# Substitutions in a minibinder against an HNH motif protein

The target is an HNH endonuclease signature motif containing protein from Niameybacter massiliensis.

Target sequence: MAQEFAERIYTSKEWRELRHNLIVERTPKCERCGKICLDTSRLVGHHKIELTEQNVNDLDVVFNSMNIEIICSDCHNKEHRRFEGKAARKIYIIYGPPLSGKRTLVNQLSTYGDLILDLDSIYQCISGQEMYHNPNNLRFNVFGVRDKILDMIKTRYGNWYDAYIIGGYPSKAERERLQKELNAELIYCEASRQECYERLVVSGRGGQWAKYIDKWFDEYTE

Starting binder sequence: GKYRRIFAYNQTPRGVQGSPFDDEEEAEELGDDTIVVVQYMDEDETRVDVLIILEGGEKVVYKDLSVSEAEKIANERLDEFRRRFASR

The two are predicted to dock like this:
Amino acid sequence: MAQEFAERIYTSKEWRELRHNLIVERTPKCERCGKICLDTSRLVGHHKIELTEQNVNDLDVVFNSMNIEIICSDCHNKEHRRFEGKAARKIYIIYGPPLSGKRTLVNQLSTYGDLILDLDSIYQCISGQEMYHNPNNLRFNVFGVRDKILDMIKTRYGNWYDAYIIGGYPSKAERERLQKELNAELIYCEASRQECYERLVVSGRGGQWAKYIDKWFDEYTE
Amino acid sequence: GKYRRIFAYNQTPRGVQGSPFDDEEEAEELGDDTIVVVQYMDEDETRVDVLIILEGGEKVVYKDLSVSEAEKIANERLDEFRRRFASR
Repeated sequence: MAQEFAERIYTSKEWRELRHNLIVERTPKCERCGKICLDTSRLVGHHKIELTEQNVNDLDVVFNSMNIEIICSDCHNKEHRRFEGKAARKIYIIYGPPLSGKRTLVNQLSTYGDLILDLDSIYQCISGQEMYHNPNNLRFNVFGVRDKILDMIKTRYGNWYDAYIIGGYPSKAERERLQKELNAELIYCEASRQECYERLVVSGRGGQWAKYIDKWFDEYTE
Repeated sequence: GKYRRIFAYNQTPRGVQGSPFDDEEEAEELGDDTIVVVQYMDEDETRVDVLIILEGGEKVVYKDLSVSEAEKIANERLDEFRRRFASR
């Protein structure tokens, strides 16, 4: 949110040139979420030390490249929403069958500082194994961690920006219960059973993943 | 006149790194799992080539893209590289 006292800076020729030079030198990308942004009109110069009436004439703050982060408008907007309070946070439930691309979708939608809840990531974290090598004996420990994180999302504990909950959630009744409990938005990551099998073959995951695909589709209710 | 800019992107432990280059060959030498973007700017249009440097030095080349097409392709591949990096 630009204040009137700072508008002179953001409309100046010196600012436009500095922003442009930083984008070229650092390459067109969001320095916060890492996404490549070739349409540079969607990149914003963000002061790490915020401009105030007291420092707006201090050139070491205002035009110091070390105090400027180049970020996409999405990351910038999420930063500003943080100051609007905990109720403004968005919670998304990303559901669908195994290998439907849920994690890929969340990577595209999320930004730095978002909370991402993903069972496979929890398995990797606590088991020390490669992704998708999920030791079955740790199942209850992983679910315990997931349940604790869901509780933190429900109570808005902590300073996360938005939350993305990745899961199968084939049961309509369960999805809707969770949606209401968290005040979340459901996003369906659709794939056919055949598409999931084809992706499984290409993925190199183990054959037991075929059973997970089958179970999801057998349980799925719209 | 006609101008071009060359950028190369890869995932590092500190995040997505980008570097500008004057020469495509130099950018390609950054190694595996690198995305090279070549922007050609003419008065009314920007044309973009995207070069994907894969494991073993294999290259996939997309030529004469719009800015929007190039962003989509580059970010889809970057996401794949980021996932591979995270699984190491």

Every structure and every change in binding described here is a computed prediction, with no measurement behind it.

## Strand 1 and helix 2

Say we engineer p.Arg5Tyr into the binder. Is the prediction a gain, a loss, or no real change in binding?

Result: A predicted gain. In the binder's strand 1, Arg5 only grazes target His20 and Val24, whereas tyrosine packs against Val24. An aromatic ring probably suits that nonpolar side chain better than a flexible, charged arginine does. This candidate becomes the baseline.

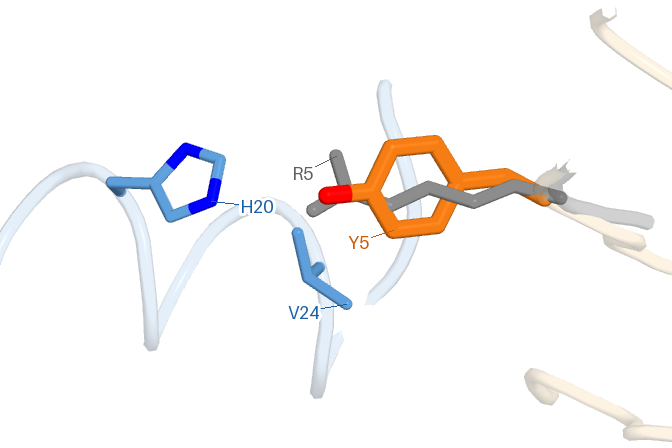
Close-up of p.Arg5Tyr with target His20 and Val24, showing the old side chain in gray, the new one in orange and target residues in blue. Each close-up shows one of several predicted models, with close polar atoms joined by dashes; the text follows the consensus of the predictions, so the two can differ.

Would p.Asn75Asp be expected to disrupt binding to the target?

Result: Yes, predicted binding is severely disrupted. Binder Asn75, in helix 2, packs against target Ile36 and hydrogen-bonds to its backbone. Aspartate keeps a backbone bond but loses the packing. Elsewhere, binder Arg82 loses its bond to the backbone of target Cys33, while binder Gln39 gains one to that of target Leu38. A charge beside the nonpolar isoleucine may be costly, and Asn75 stays.

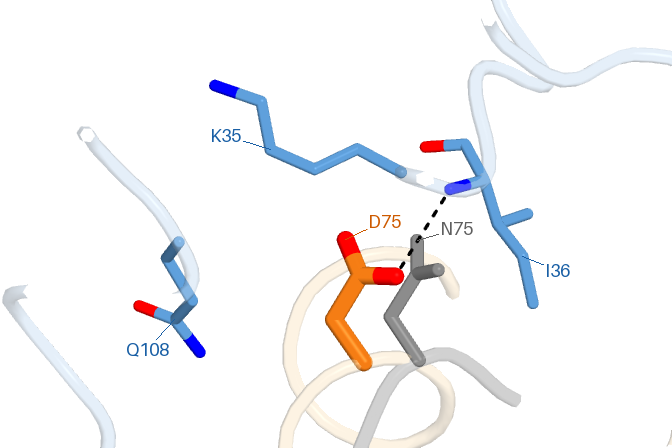
Close-up of p.Asn75Asp with target Lys35, Ile36 and Gln108.

How would you categorise p.Tyr9Phe: predicted to enhance affinity, reduce it, or be neutral?

Result: Affinity-neutral in the prediction. Both rings pack from strand 1 against target Thr27, Pro28, Lys29 and Ile36. Without the hydroxyl, the hydrogen bond to the Pro28 backbone disappears, which suggests that the ring matters more than the bond. The baseline keeps tyrosine.

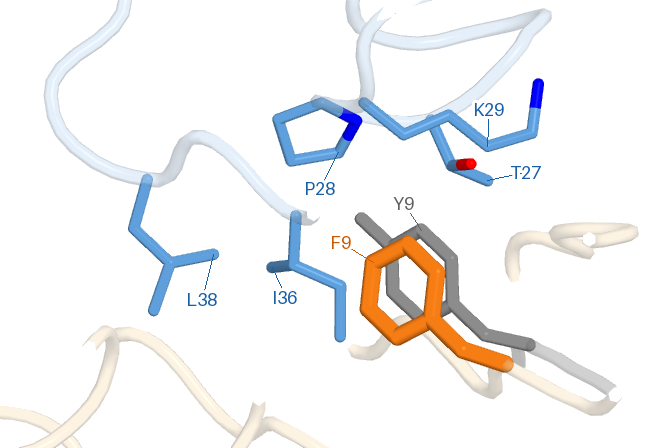
Close-up of p.Tyr9Phe with target Thr27, Pro28, Lys29, Ile36 and Leu38.

## Strands 2, 3 and 4

Can p.Val50Thr be regarded as beneficial for predicted engagement of the target?

Result: No, here it is predicted to be strongly detrimental, and the candidate cannot be placed on the target with confidence. Binder Val50, in strand 4, has no lasting contact with the target, so the contacts do not explain this. The baseline stands.

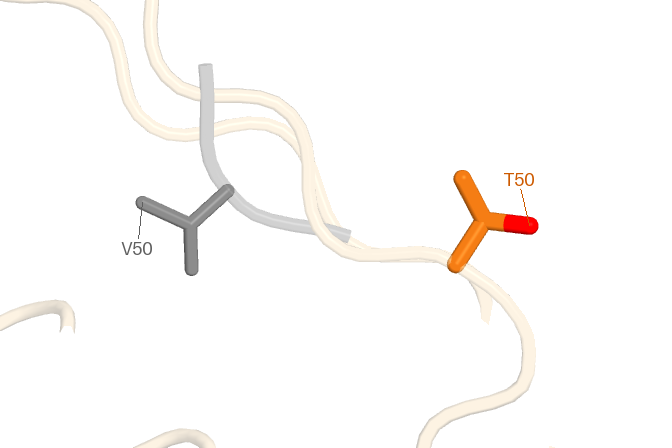
Close-up of p.Val50Thr laid onto the earlier design's pose, with no target residue near enough to draw.

Compared with the baseline, does the p.Gly18Ser + p.Thr46Val version have improved predicted binding?

Result: Yes, modelled binding improves. Binder Gly18, in strand 2, merely brushes target Arg26, Thr27 and Lys29. Serine supplies a small polar side chain that hydrogen-bonds to Thr27 and Lys29 and packs against Thr27. Binder position 46, in strand 4, makes no steady contact before or after.

Elsewhere, binder Tyr5 gains a hydrogen bond to target His20, while binder Val16 and Arg82 lose their contacts with target Gly34 and Cys33, respectively. Serine offers the more visible explanation, but neither substitution is tested alone. Both enter the baseline.

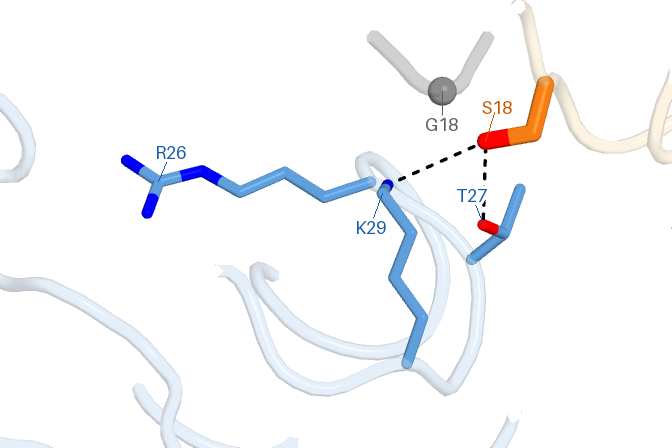
Close-up of p.Gly18Ser with target Arg26, Thr27 and Lys29.

Suppose the binder carries p.Val37Tyr. Should we expect a gain, a loss, or no real change in binding?

Result: A large predicted loss. Binder position 37, in strand 3, packs against target Leu38 with either residue, so the contacts alone give no reason. One possibility is that a space suited to compact valine cannot comfortably hold a tyrosine ring. Valine stays.

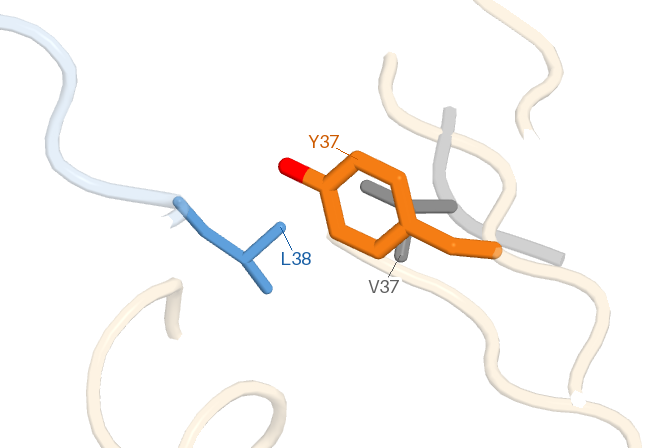
Close-up of p.Val37Tyr with target Leu38.

## Helix 2 and strands 1 and 2

Is p.Glu76Ser predicted to disrupt binding?

Result: No, modelled binding looks undisturbed. Binder position 76 follows Asn75 in helix 2, but neither glutamate nor serine engages the target steadily, which probably explains why the charge is dispensable. The baseline is unchanged.

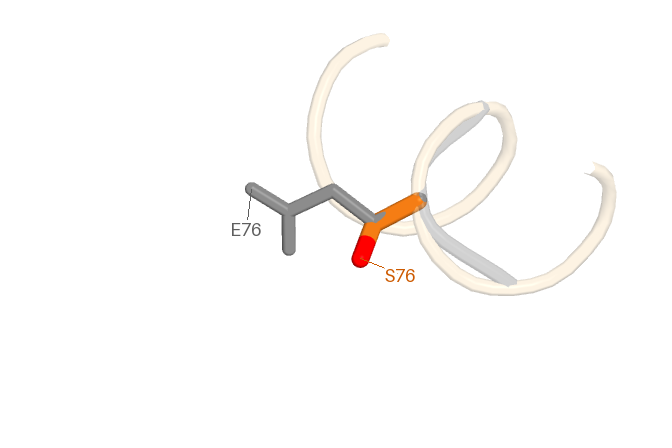
Close-up of p.Glu76Ser, with the old binder laid onto the new pose and no target residue near enough to draw.

Which predicted category fits p.Pro20Lys + p.Val67Arg: affinity-enhancing, affinity-reducing, or affinity-neutral?

Result: Affinity-reducing, as computed. Binder Pro20, in strand 2, packs against target Glu25; lysine instead forms a salt bridge with it and packs against target Val24. In helix 2, binder Val67 rests on target Leu38 and Asp39, while arginine keeps only Leu38. Binder Tyr5 also loses its bond to target His20, though some packing appears elsewhere.

A new salt bridge thus does not guarantee a better prediction. Either substitution could be responsible, and neither is kept.

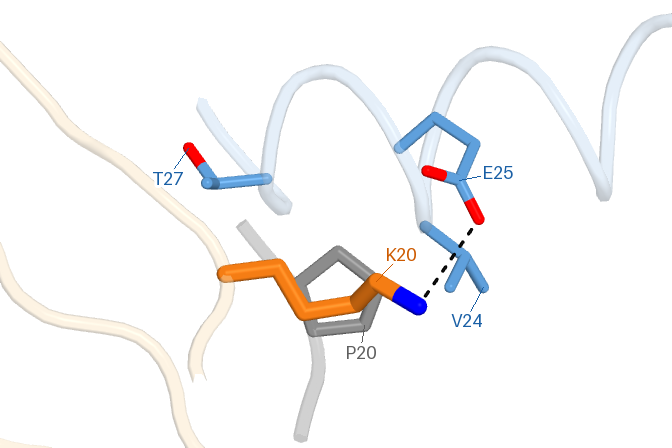
Close-up of p.Pro20Lys with target Val24, Glu25 and Thr27.

Do the predictions make p.Tyr9His + p.Arg83Gln beneficial for engaging the target?

Result: No, the pair is predicted to be detrimental. Histidine at binder position 9 still packs against target Lys29 and Ile36, but gives up Thr27 and the bond to the Pro28 backbone. In helix 2, position 83 trades a faint contact with target Thr104 for one with Asn107.

Neighbours in strand 1 also change partners: binder Tyr5 leaves target His20 for Pro28 and the Val24 backbone, and binder Phe7 exchanges target Val24 for Leu38. The smaller, more polar ring may seat the strand less well, though its effect is not isolated. The baseline stands.

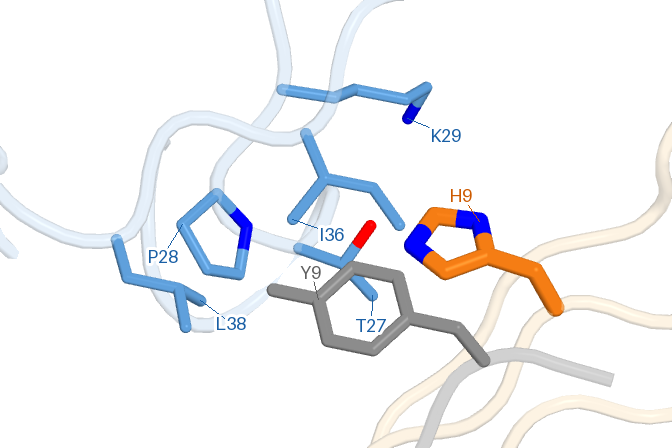
Close-up of p.Tyr9His with target Thr27, Pro28, Lys29, Ile36 and Leu38.

Could you tell me whether p.Tyr9Leu + p.Glu71Asp improves predicted binding over the baseline?

Result: No, predicted binding declines. Leucine at binder position 9 retains only target Ile36, and binder Tyr5 and Phe7 change partners as in the previous candidate.

Binder Glu71, in helix 2, packs against target Cys37 and Leu38, hydrogen-bonds to the backbone of Leu38 and Asp39, and forms a salt bridge with target Arg42. Aspartate has the same charge but is one carbon shorter, and holds only Leu38. Lost reach and the lost ring could both contribute. Neither substitution is carried forward.

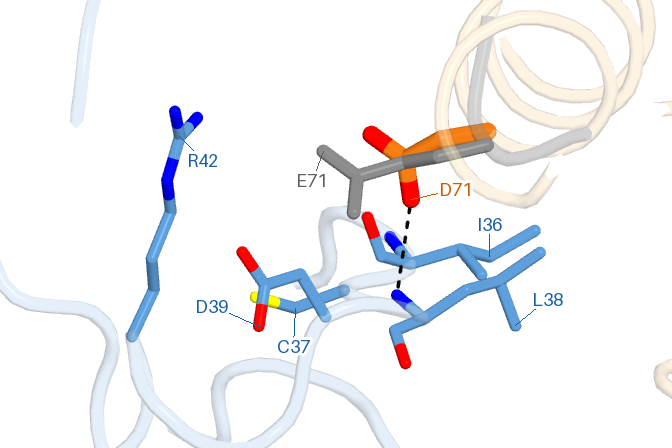
Close-up of p.Glu71Asp with target Ile36, Cys37, Leu38, Asp39 and Arg42.

## The loops and strand 4

Say we introduce p.Lys63Glu. Does modelled binding show a gain, a loss, or no real change?

Result: No real change is predicted. Binder position 63 lies in a loop and has no steady target contact with either residue, so the charge reversal probably has little to act on. Lysine stays.

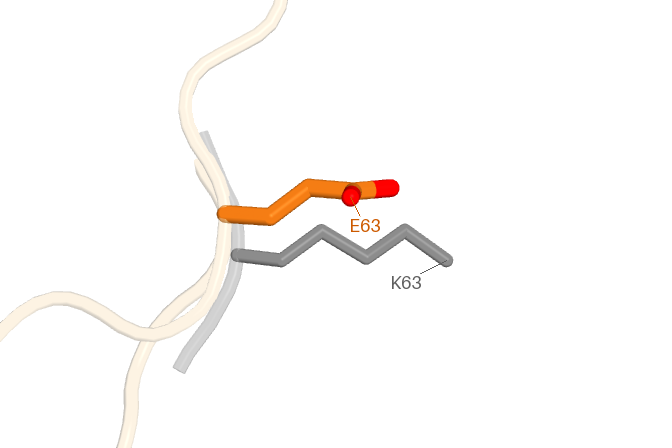
Close-up of p.Lys63Glu, with no target residue near enough to draw.

Would p.Gly56Glu disrupt binding in the model?

Result: No, predicted binding holds level. Neither residue at this binder loop position engages the target. Binder Val16 regains its packing against target Gly34, to no evident benefit, and the baseline keeps glycine.

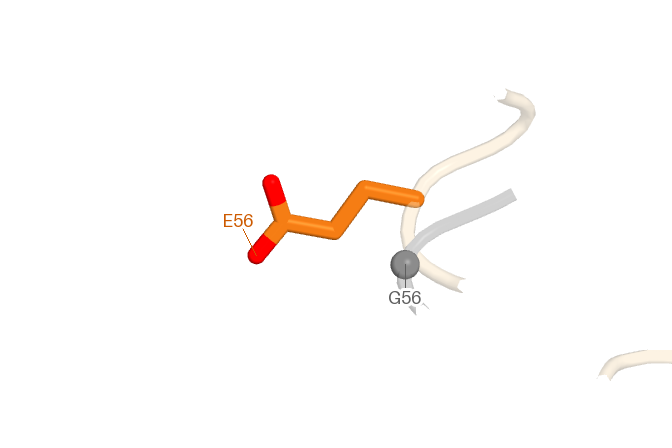
Close-up of p.Gly56Glu, with the old binder laid onto the new pose and no target residue near enough to draw.

On the present baseline, is p.Val50Thr predicted to be affinity-enhancing, affinity-reducing, or affinity-neutral?

Result: Affinity-enhancing in this prediction, and it joins the baseline. Binder position 50 still makes no steady target contact. Elsewhere, binder Tyr9 packs against target Pro28 in place of Lys29, binder Met41 gains target His20, and binder Pro20 leaves target Glu25. Binder Glu43 also approaches the like-charged target Glu17.

The same substitution fared far worse before Ser18 and Val46 were in the binder. Its effect may depend on that background, or may reflect uncertainty in the prediction; the contacts do not settle which.

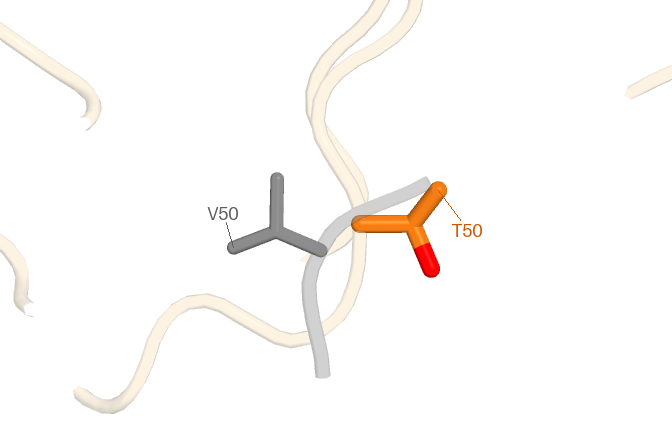
Close-up of p.Val50Thr, with no target residue near enough to draw.

## The strands and helix 2

Can p.Met41Leu be considered beneficial for modelled engagement of the target?

Result: No, it is predicted to be inconsequential. Binder Met41, in strand 3, packs against target His20 and Thr40, while the shorter leucine reaches only Thr40. Binder Val46 loses target Thr40, and binder Glu71 its salt bridge with target Arg42. These losses may be offset as binder Gln39 bonds to the target's Leu38 backbone and binder Glu43 moves away from target Glu17. Methionine stays.

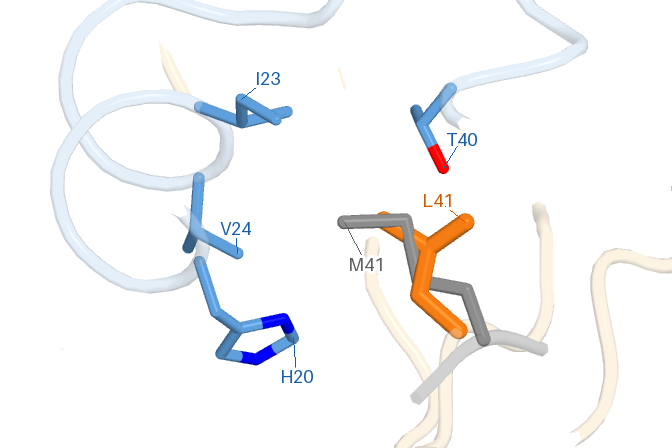
Close-up of p.Met41Leu with target His20, Ile23, Val24 and Thr40.

Set against the baseline, does p.Lys63Glu + p.Glu80Arg show improved predicted binding?

Result: No, computed binding is on a par. Neither binder position 63, in its loop, nor position 80, in helix 2, holds the target before or after. This fits the earlier indifference to p.Lys63Glu alone, and neither charge reversal is kept.

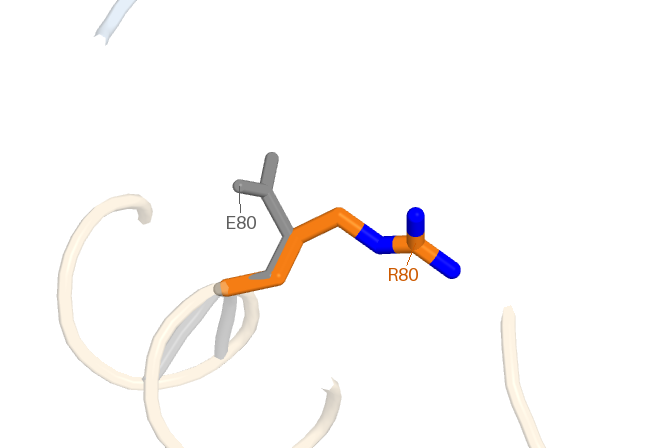
Close-up of p.Glu80Arg, with the old binder laid onto the new pose and no target residue near enough to draw.

If we build p.Ser19Ile into the binder, is a gain, a loss, or no real change in binding expected?

Result: No real predicted change. Both residues at this strand 2 position only skim target Thr27, so the added nonpolar bulk apparently finds little to bury against. Binder Ser18 picks up packing with target Lys29, but the baseline stands.

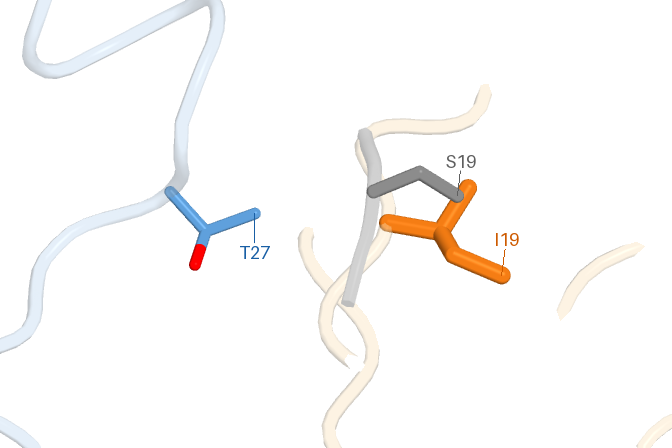
Close-up of p.Ser19Ile with target Thr27.

Should p.Tyr9Trp be expected to disrupt binding?

Result: No, predicted binding is about the same. Tryptophan preserves the packing of binder Tyr9 against target Thr27, Pro28 and Ile36, without the bond to the Pro28 backbone. As with phenylalanine, a broad, largely nonpolar ring seems sufficient. Tyrosine stays.

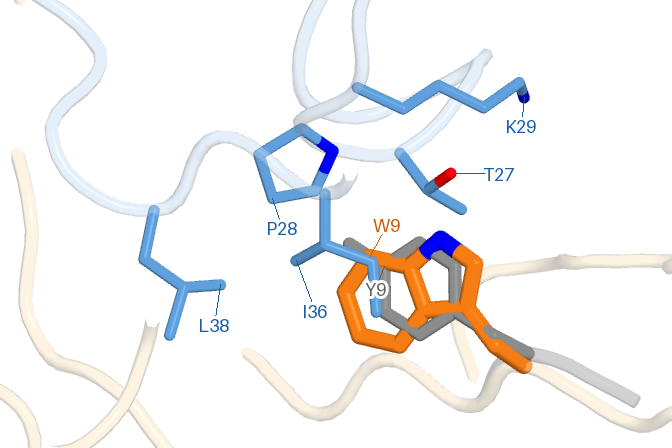
Close-up of p.Tyr9Trp with target Thr27, Pro28, Lys29, Ile36 and Leu38.

## The whole interface

The best design carries p.Arg5Tyr + p.Gly18Ser + p.Thr46Val + p.Val50Thr. Its predicted binding is far better than that of the starting binder, and its interface is modelled with confidence.

Final binder sequence: GKYRYIFAYNQTPRGVQSSPFDDEEEAEELGDDTIVVVQYMDEDEVRVDTLIILEGGEKVVYKDLSVSEAEKIANERLDEFRRRFASR

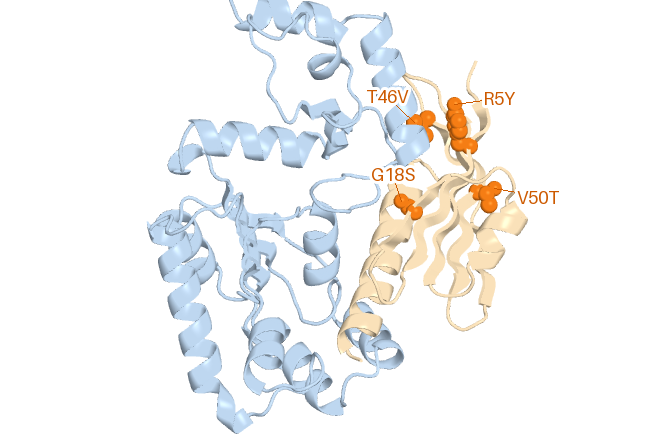
The final complex, with the target in pale blue, the binder in pale orange and side chains that differ from the start as orange spheres.

What do the predictions favor against this target? Along the binder's strand 1, they favor aromatic rings: Tyr5 against target His20 and Val24, Phe7 across target Val24, Thr27 and Pro28, and tyrosine, phenylalanine or tryptophan at position 9, reaching target Ile36. Beside these, the small polar Ser18 bonds to target Thr27 and Lys29, though its benefit is seen only together with Val46.

Around target Ile36 to Arg42, they favor a compact valine at binder position 37, neutral Asn75 and the long, acidic Glu71. Binder Val67 and Leu78 add nonpolar packing there, as do Met41 and Val46 against target Thr40. Thr50 helps only on the later baseline and offers no general rule.

The predictions argue most clearly against tyrosine at binder position 37 and aspartate at 75. Histidine or leucine at 9, aspartate at 71, lysine at 20 and arginine at 67 are also suspect, although each appears only within a pair. The substitutions tried at binder positions 19, 56, 63, 76 and 80, which make little or no contact with the target, bring no predicted advantage.